The target is a DUF192 domain-containing protein from Candidatus Colwellbacteria, and the sequence used here may be just one domain of it. Its binding site combines a short helix with neighboring loops, where exposed aromatic and methionine side chains lie among lysines and an arginine.

Target sequence: MKEIELYLKNRRLTVELADTLPRKAKGLMFRKKLESGKGMLFVFKKNQSIPIWMFGMRIPIDIIWINSAKEVVHIERDVEPCTSMHCPIMKSQTPSQYVLEVNAGLSNELGLTINELVSFNLI

The starting design, a 66-residue minibinder with three helices: DKEDKLYEILDEKFDKMLNKIDKKFKKKAKKDKDDEKAEEFLDDPEKLFELIMKIAQILFEEFIKE

Structure prediction before any mutation:
Amino acid sequence: MKEIELYLKNRRLTVELADTLPRKAKGLMFRKKLESGKGMLFVFKKNQSIPIWMFGMRIPIDIIWINSAKEVVHIERDVEPCTSMHCPIMKSQTPSQYVLEVNAGLSNELGLTINELVSFNLI
Amino acid sequence: DKEDKLYEILDEKFDKMLNKIDKKFKKKAKKDKDDEKAEEFLDDPEKLFELIMKIAQILFEEFIKE
Repeated sequence: MKEIELYLKNRRLTVELADTLPRKAKGLMFRKKLESGKGMLFVFKKNQSIPIWMFGMRIPIDIIWINSAKEVVHIERDVEPCTSMHCPIMKSQTPSQYVLEVNAGLSNELGLTINELVSFNLI
Repeated sequence: DKEDKLYEILDEKFDKMLNKIDKKFKKKAKKDKDDEKAEEFLDDPEKLFELIMKIAQILFEEFIKE
């Protein structure tokens, strides 16, 4: 499992990288908890439309779309798990290259807004 | 807990299906000598999402009857 450090405003997070087909497809599905300071970063090669849903999730999360310049372009806050096959699909209207998933409430706690710069390095 | 056990089973089955599909896709790409096309699919979020929905549908049908 690959993990990297990521700074969301002044908060240091240790995030898992979803950089393979199995990791991207599964995401955080079926997990009972996401520990404080942890998250998952979905990594794509170019700015594009990235659909996200909550199928198979067990915990609420914040979903943060980030463009190729590492700027926040869209935030879905306190998103609830979905237990049916008719889950809402969320997308950013602005193209993104990464999606960050963290515990619900963190974005509000940090006062995270659109255009914030996210700091991380892919190794 | 009965709920935890169910999610552990779903987790395992989801992993098995994903790994099987991933292996088949890589095998086909290697046979066709189209590694670039295989990588484009893996980095196409809309196509990846369609695959995820198909897997979820299969698992739902298998376990909804239970």

Nothing here has been tested at the bench, so both the structures and the changes in binding are computed. Each candidate adds substitutions to the running best, initially the starting design, and is compared with it.

The first candidate is Y7H/L48R/L51M/I52L. The binder's Y7 rests on target F30 and R58, L48 on K24, L51 on L21, and I52 on A25 and W53. The result is a poorer predicted binder. Histidine loses target F30, methionine keeps L21, and leucine trades W53 for M29. Arginine hydrogen-bonds to the target backbone at K24 and P51, but placing a positive charge beside a lysine while giving up aromatic contacts may cost more than those bonds return.

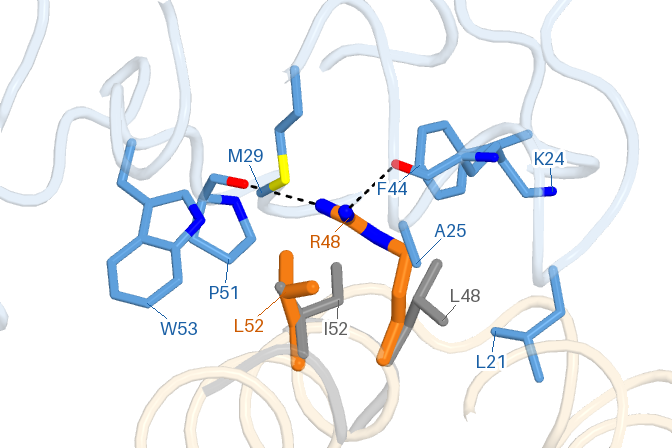
L48R and I52L near target K24, A25, M29, P51 and W53, with old side chains gray, new ones orange and target residues blue. Throughout, dashed lines are the polar contacts of just the one model drawn; some don't hold up in repeat predictions, and the text doesn't count them.

Next comes D43E/I52T. The binder's D43 forms a salt bridge with target K24, touches F44 and K45, and hydrogen-bonds with K45 and Q48, while I52 lies against A25 and W53. This design is predicted to bind more tightly and becomes the running best. Glutamate keeps the salt bridge and hydrogen bonds, and threonine keeps both of isoleucine's partners. The binder's L42 now reaches target K24, and L48 reaches A25 and F44, so the pair may let the helices settle more snugly.

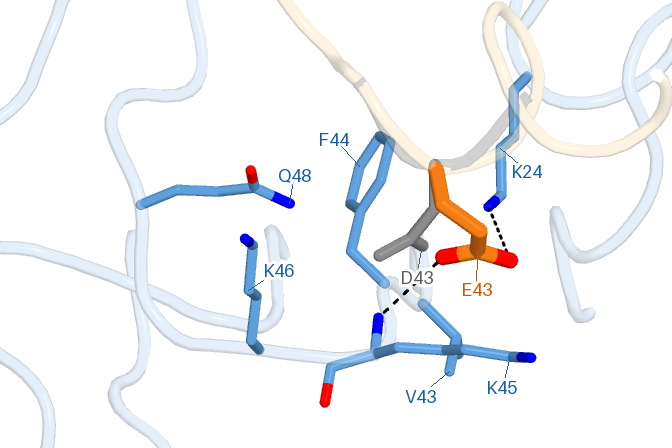
D43E beside target K24, F44, K45 and Q48.

N19L/E43Y/F49Y/F60Q changes that new glutamate, along with the binder's N19, which grazes target P22, F49, which lies on P51, W53 and I89, and F60, which touches M85. Predicted binding is weaker. Positions 49 and 60 keep their partners, and L19 has no lasting contact. Tyrosine at 43 cannot pair with the charge of target K24, a plausible cost, though any of the substitutions could contribute.

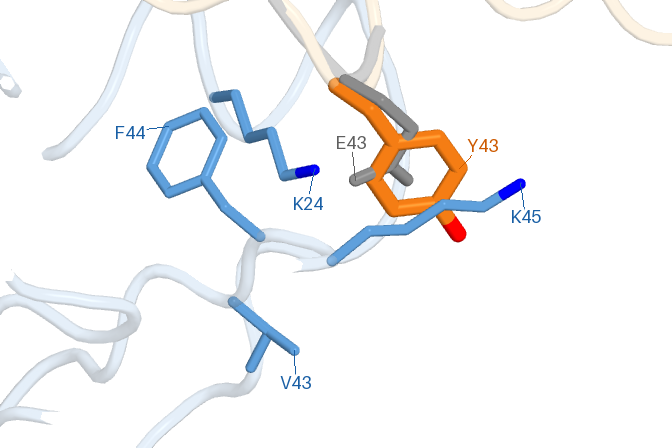
E43Y with target K24, F44 and K45.

F49M is tried alone, replacing the ring that covers target P51, W53 and I89. Predicted binding is about the same, and the substitution is not kept. Methionine holds on to target P51 and W53 and exchanges I89 for I52. This patch seems to accept a flexible hydrophobic chain as readily as a ring.

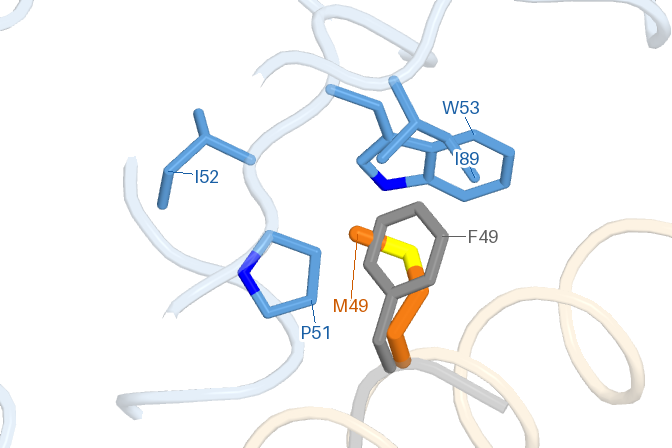
F49M among target P51, I52, W53 and I89.

E43D/P45L shortens the acid paired with target K24 and replaces the proline at the start of the binder's third helix, which nestles against target F44, Q48 and I50. The candidate is predicted to bind far worse, and no reliable placement on the target emerges. Aspartate was already accommodated in the starting design, so suspicion falls on leucine, which may crowd the target loop or disturb the start of the helix.

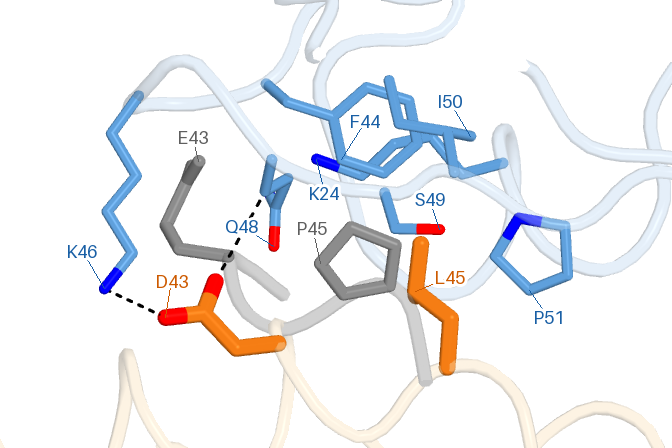
P45L and E43D with target K24, F44, Q48 and I50.

In L18I/A56M, the binder's L18 starts out against target P22 and A25, and the small A56 against W53, F55 and M85. This is a better predicted binder, and both substitutions carry forward. Isoleucine adds target L21. Methionine gives up M85 but stretches across M29, F30, W53 and F55. A long, pliable nonpolar chain plausibly fills space that alanine left open between those side chains, although its share cannot be separated from isoleucine's.

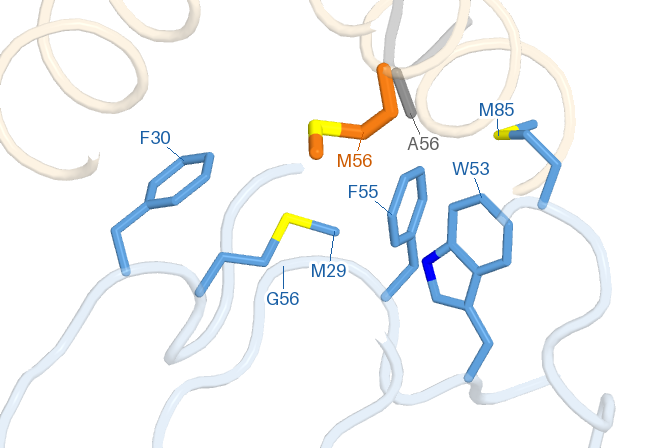
A56M among target M29, F30, W53, F55 and M85.

L10F/E39H/L48D/M56R alters that methionine, plus the binder's L10 on target F30, E39 in a salt bridge with K45, and L48 against K24, A25 and F44. Predicted binding is much weaker, with no trustworthy bound structure to inspect. Charges at 48 and 56 would face largely nonpolar surroundings, where shedding water is expensive. That is a likely explanation, but the changes at 10 and 39 may also matter.

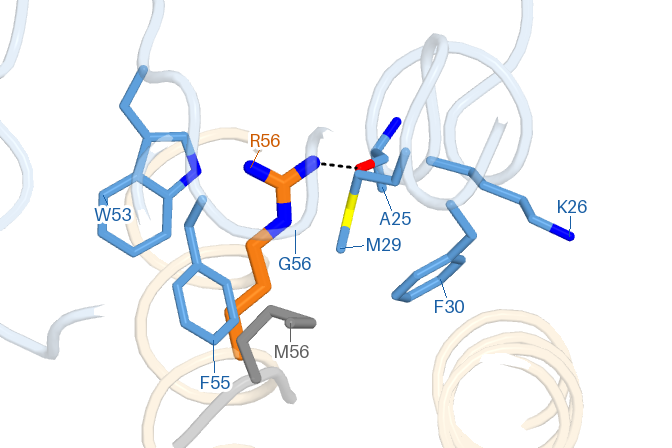
M56R with target M29, F30, W53 and F55.

F14A/I18L edits the first helix, where F14 covers target A25, K26 and F30, and I18 meets L21, P22 and A25. The design is predicted to bind about as well as the running best, which stays in place. Alanine only brushes target K26 and F30, while leucine shifts from L21 to K26, and the binder's T52 and F60 pick up target A25 and M85. These adjustments may offset the missing ring.

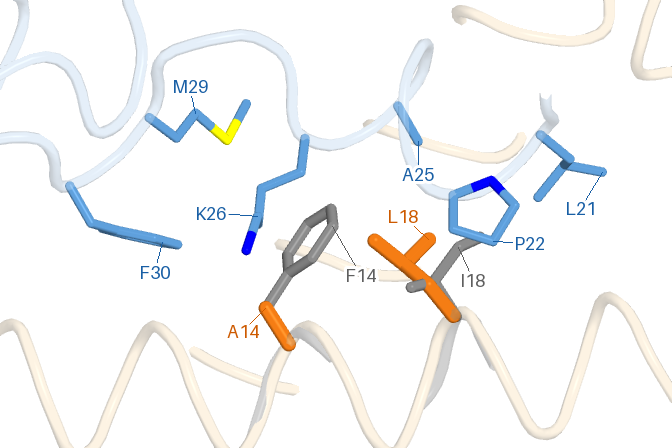
I18L and F14A along target L21, P22, A25, K26 and F30.

The next candidate is Y7W/L42I/E46Q/L48F. The binder's Y7 touches target F30 and R58, L42 meets T20 and K24, E46 lies on P51 and pairs with K91, and L48 contacts K24, A25 and F44. It is a far poorer predicted binder. Tryptophan adds target G56, isoleucine shifts toward L21, and phenylalanine keeps leucine's partners, while glutamine loses the K91 salt bridge. The contacts do not explain so large a drop, though the bulkier rings could strain the fit.

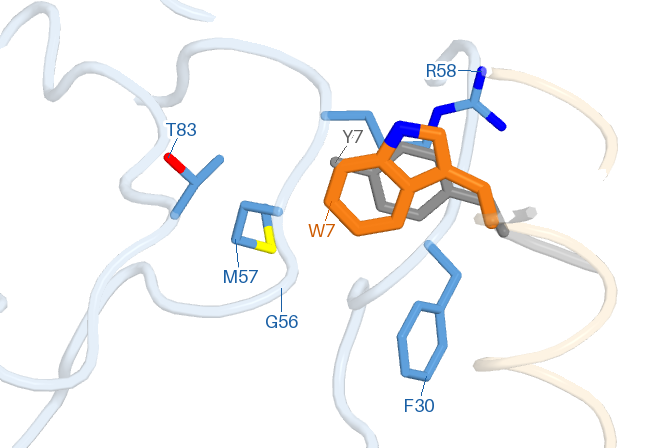
Y7W near target F30, G56 and R58.

I18A/E39P replaces the isoleucine on target L21, P22 and A25 and the glutamate paired with target K45. The design is predicted to bind more weakly. Alanine reaches only P22, and proline makes no steady contact. Thinner packing and a lost salt bridge could both count, and proline, which lacks a backbone NH, may also unsettle the binder's second helix.

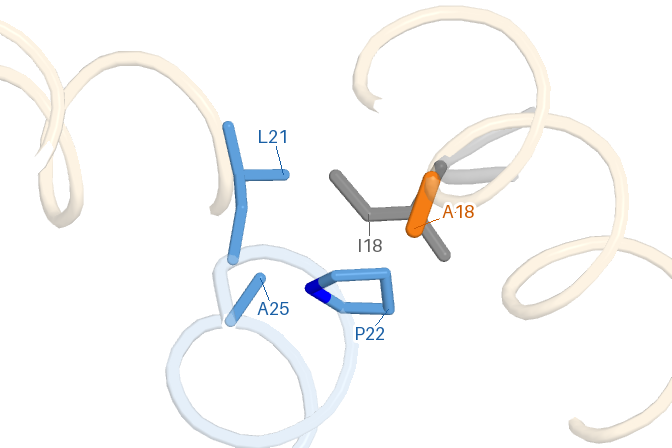
I18A facing target L21, P22 and A25.

F41V/L42A/E43D/E46D shortens the binder's F41 on target L21, L42 on T20 and K24, E43 paired with K24, and E46 paired with K91. Predicted binding is essentially unchanged, so these edits are left behind. Valine scarcely reaches target L21 and the K91 salt bridge disappears, but A42 keeps its backbone hydrogen bond to K24, and D43 pairs with both K24 and K45. That extra pairing may compensate. Evidently the K91 bridge is not indispensable.

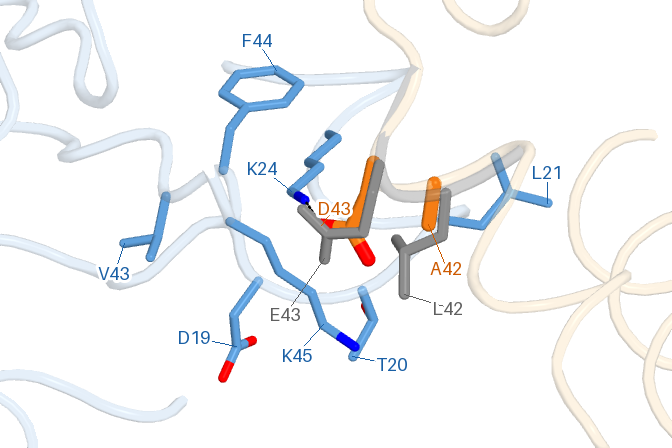
E43D and L42A with target T20, L21, K24 and K45.

F60Y adds a hydroxyl to a binder ring that currently leans on target F55. With this single substitution, the design is predicted to bind better and takes over as the running best. Tyrosine keeps target F55 and also reaches M85. No new hydrogen bond to the target appears, so the benefit may come from a longer side chain spanning both residues, with a polar tip suited to the edge of the interface.

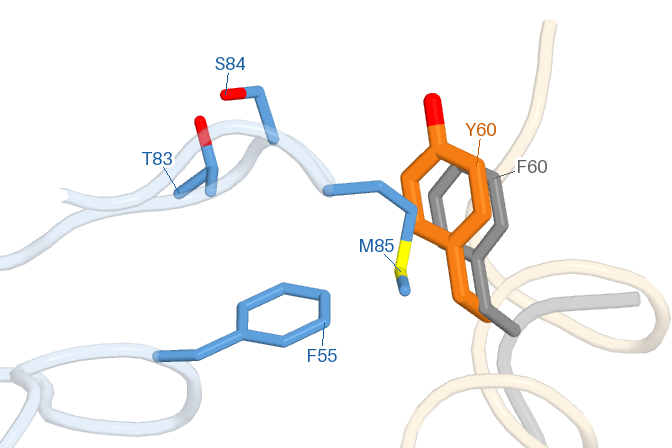
F60Y near target F55 and M85.

Then comes A38Y/P45G/F49M/Q57R. The binder's A38 has no regular partner, P45 sits against target F44, Q48 and I50, F49 covers P51, W53 and I89, and Q57 touches M85. Predicted binding is stronger, and all four substitutions are kept. Tyrosine reaches target L21, glycine makes a backbone hydrogen bond to Q48, methionine meets P51, I52 and W53, and arginine only skims M85. Since F49M alone was neutral earlier, the added cover over L21 and the new hydrogen bond are plausible contributors, though neither is isolated.

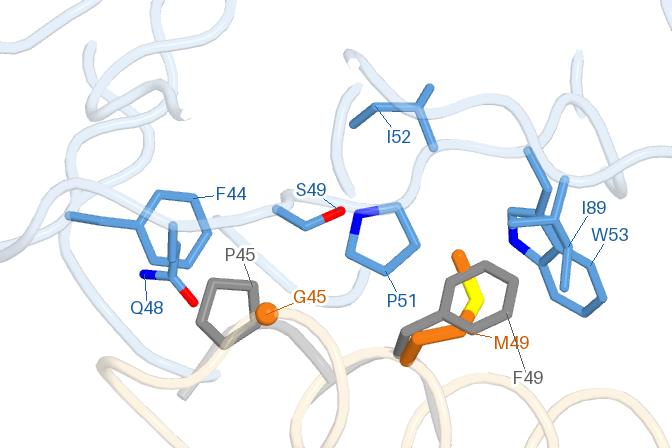
F49M and P45G with target F44, Q48, P51, I52 and W53.

D4F/L42Q replaces the binder's D4, which forms salt bridges with target K32 and R58, and L42, which lies against T20, L21 and K24. This candidate is predicted to bind worse. Phenylalanine finds no stable partner. Glutamine keeps the backbone hydrogen bond to target K24 but not the packing against it, and the binder's Y38 and L51 come away from L21. Both lost charge pairing and looser packing may be responsible.

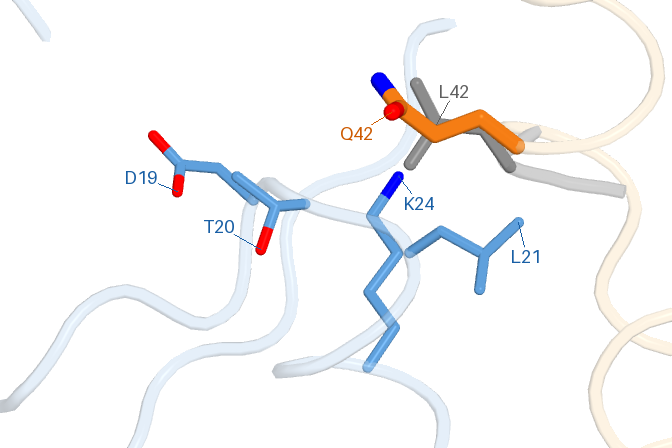
L42Q beside target T20, L21 and K24.

In F14L/D44N/L51I/I64Y, the binder's F14 starts across target A25, K26, M29 and F30, D44 grazes Q48, L51 touches L21, and I64 touches F55. The outcome is a poorer predicted binder. Asparagine changes little, but leucine keeps only target K26 and F30, and positions 51 and 64 lose steady contact. Hydrophobic packing thins in several places, which probably explains the decline.

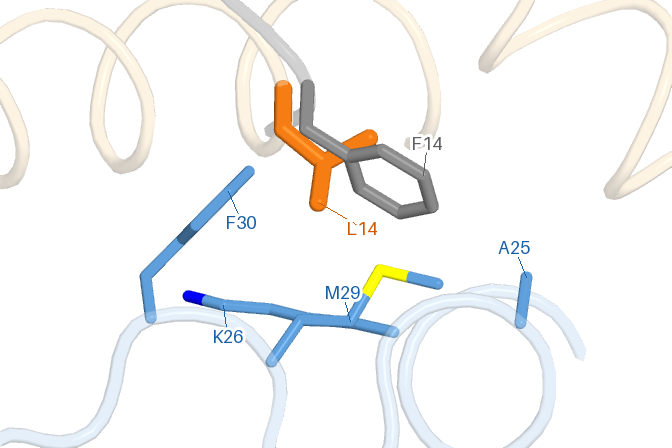
F14L, one substitution in this set, with target A25, K26, M29 and F30.

F14L is also tried on its own, removing the same ring from target A25, K26, M29 and F30. This design is predicted to bind more weakly. Leucine again misses A25 and M29, and the binder's M56 loses target F30. The ring seems to support packing in this design, but F14A was tolerated alongside I18L earlier, so its value probably depends on its surroundings.

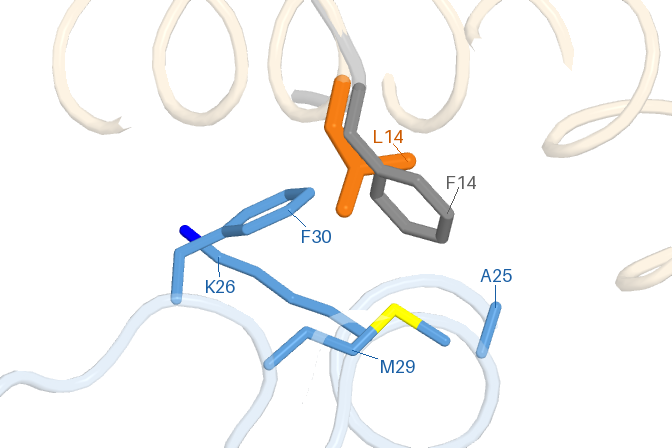
F14L alone, facing target A25, K26, M29 and F30.

E39L/E43Q/L48F/M49F changes the glutamates paired with target K45 and K24, the leucine against K24, A25 and F44, and the methionine on P51, I52 and W53. Predicted binding is weaker. Both salt bridges vanish, although Q43 keeps its hydrogen bonds. The binder's F48 trades target F44 for L21, and F49 adds I89. Removing acids from beside the lysines is a likely cost, and the ring at 48 may add to it.

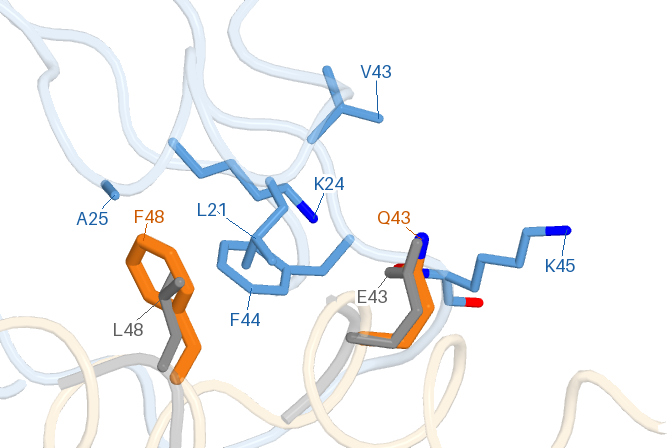
E43Q and L48F with target L21, K24, A25, F44 and K45.

The best design overall comes from the A38Y/P45G/F49M/Q57R candidate and also carries D43E, I52T, L18I, A56M and F60Y. It is a far better predicted binder than the starting design, and its interface is modelled with confidence.

Final sequence: DKEDKLYEILDEKFDKMINKIDKKFKKKAKKDKDDEKYEEFLEDGEKLMELTMKIMRILYEEFIKE

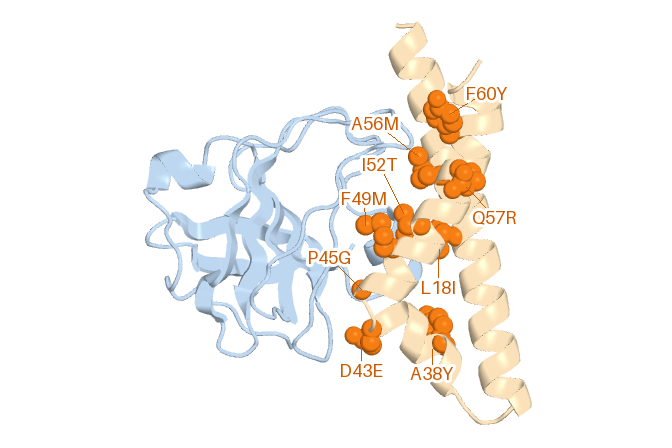
The whole final complex, with the target pale blue, the binder pale orange and side chains that differ from the start shown as orange spheres.

For this target, the predictions favor broad hydrophobic cover bordered by acids. Over target M29, F30, W53 and F55, the favored binder has F14 and a long nonpolar residue such as M56, with Y60 spanning F55 and M85. Binder I18 and Y38 cover target L21, L48 fits against K24, A25 and F44, and position 49 takes methionine or phenylalanine. At the rim, glutamate or aspartate at 43 pairs with target K24, E39 with K45, and D4 with K32 and R58, while glycine at 45 offers a backbone hydrogen bond to Q48.

The predictions argue against leucine at binder position 14, most directly. With less certainty, because those substitutions came in groups, they also disfavor charge or extra bulk at 48, arginine at 56, leucine at 45, and removing the acids at 4, 39 or 43.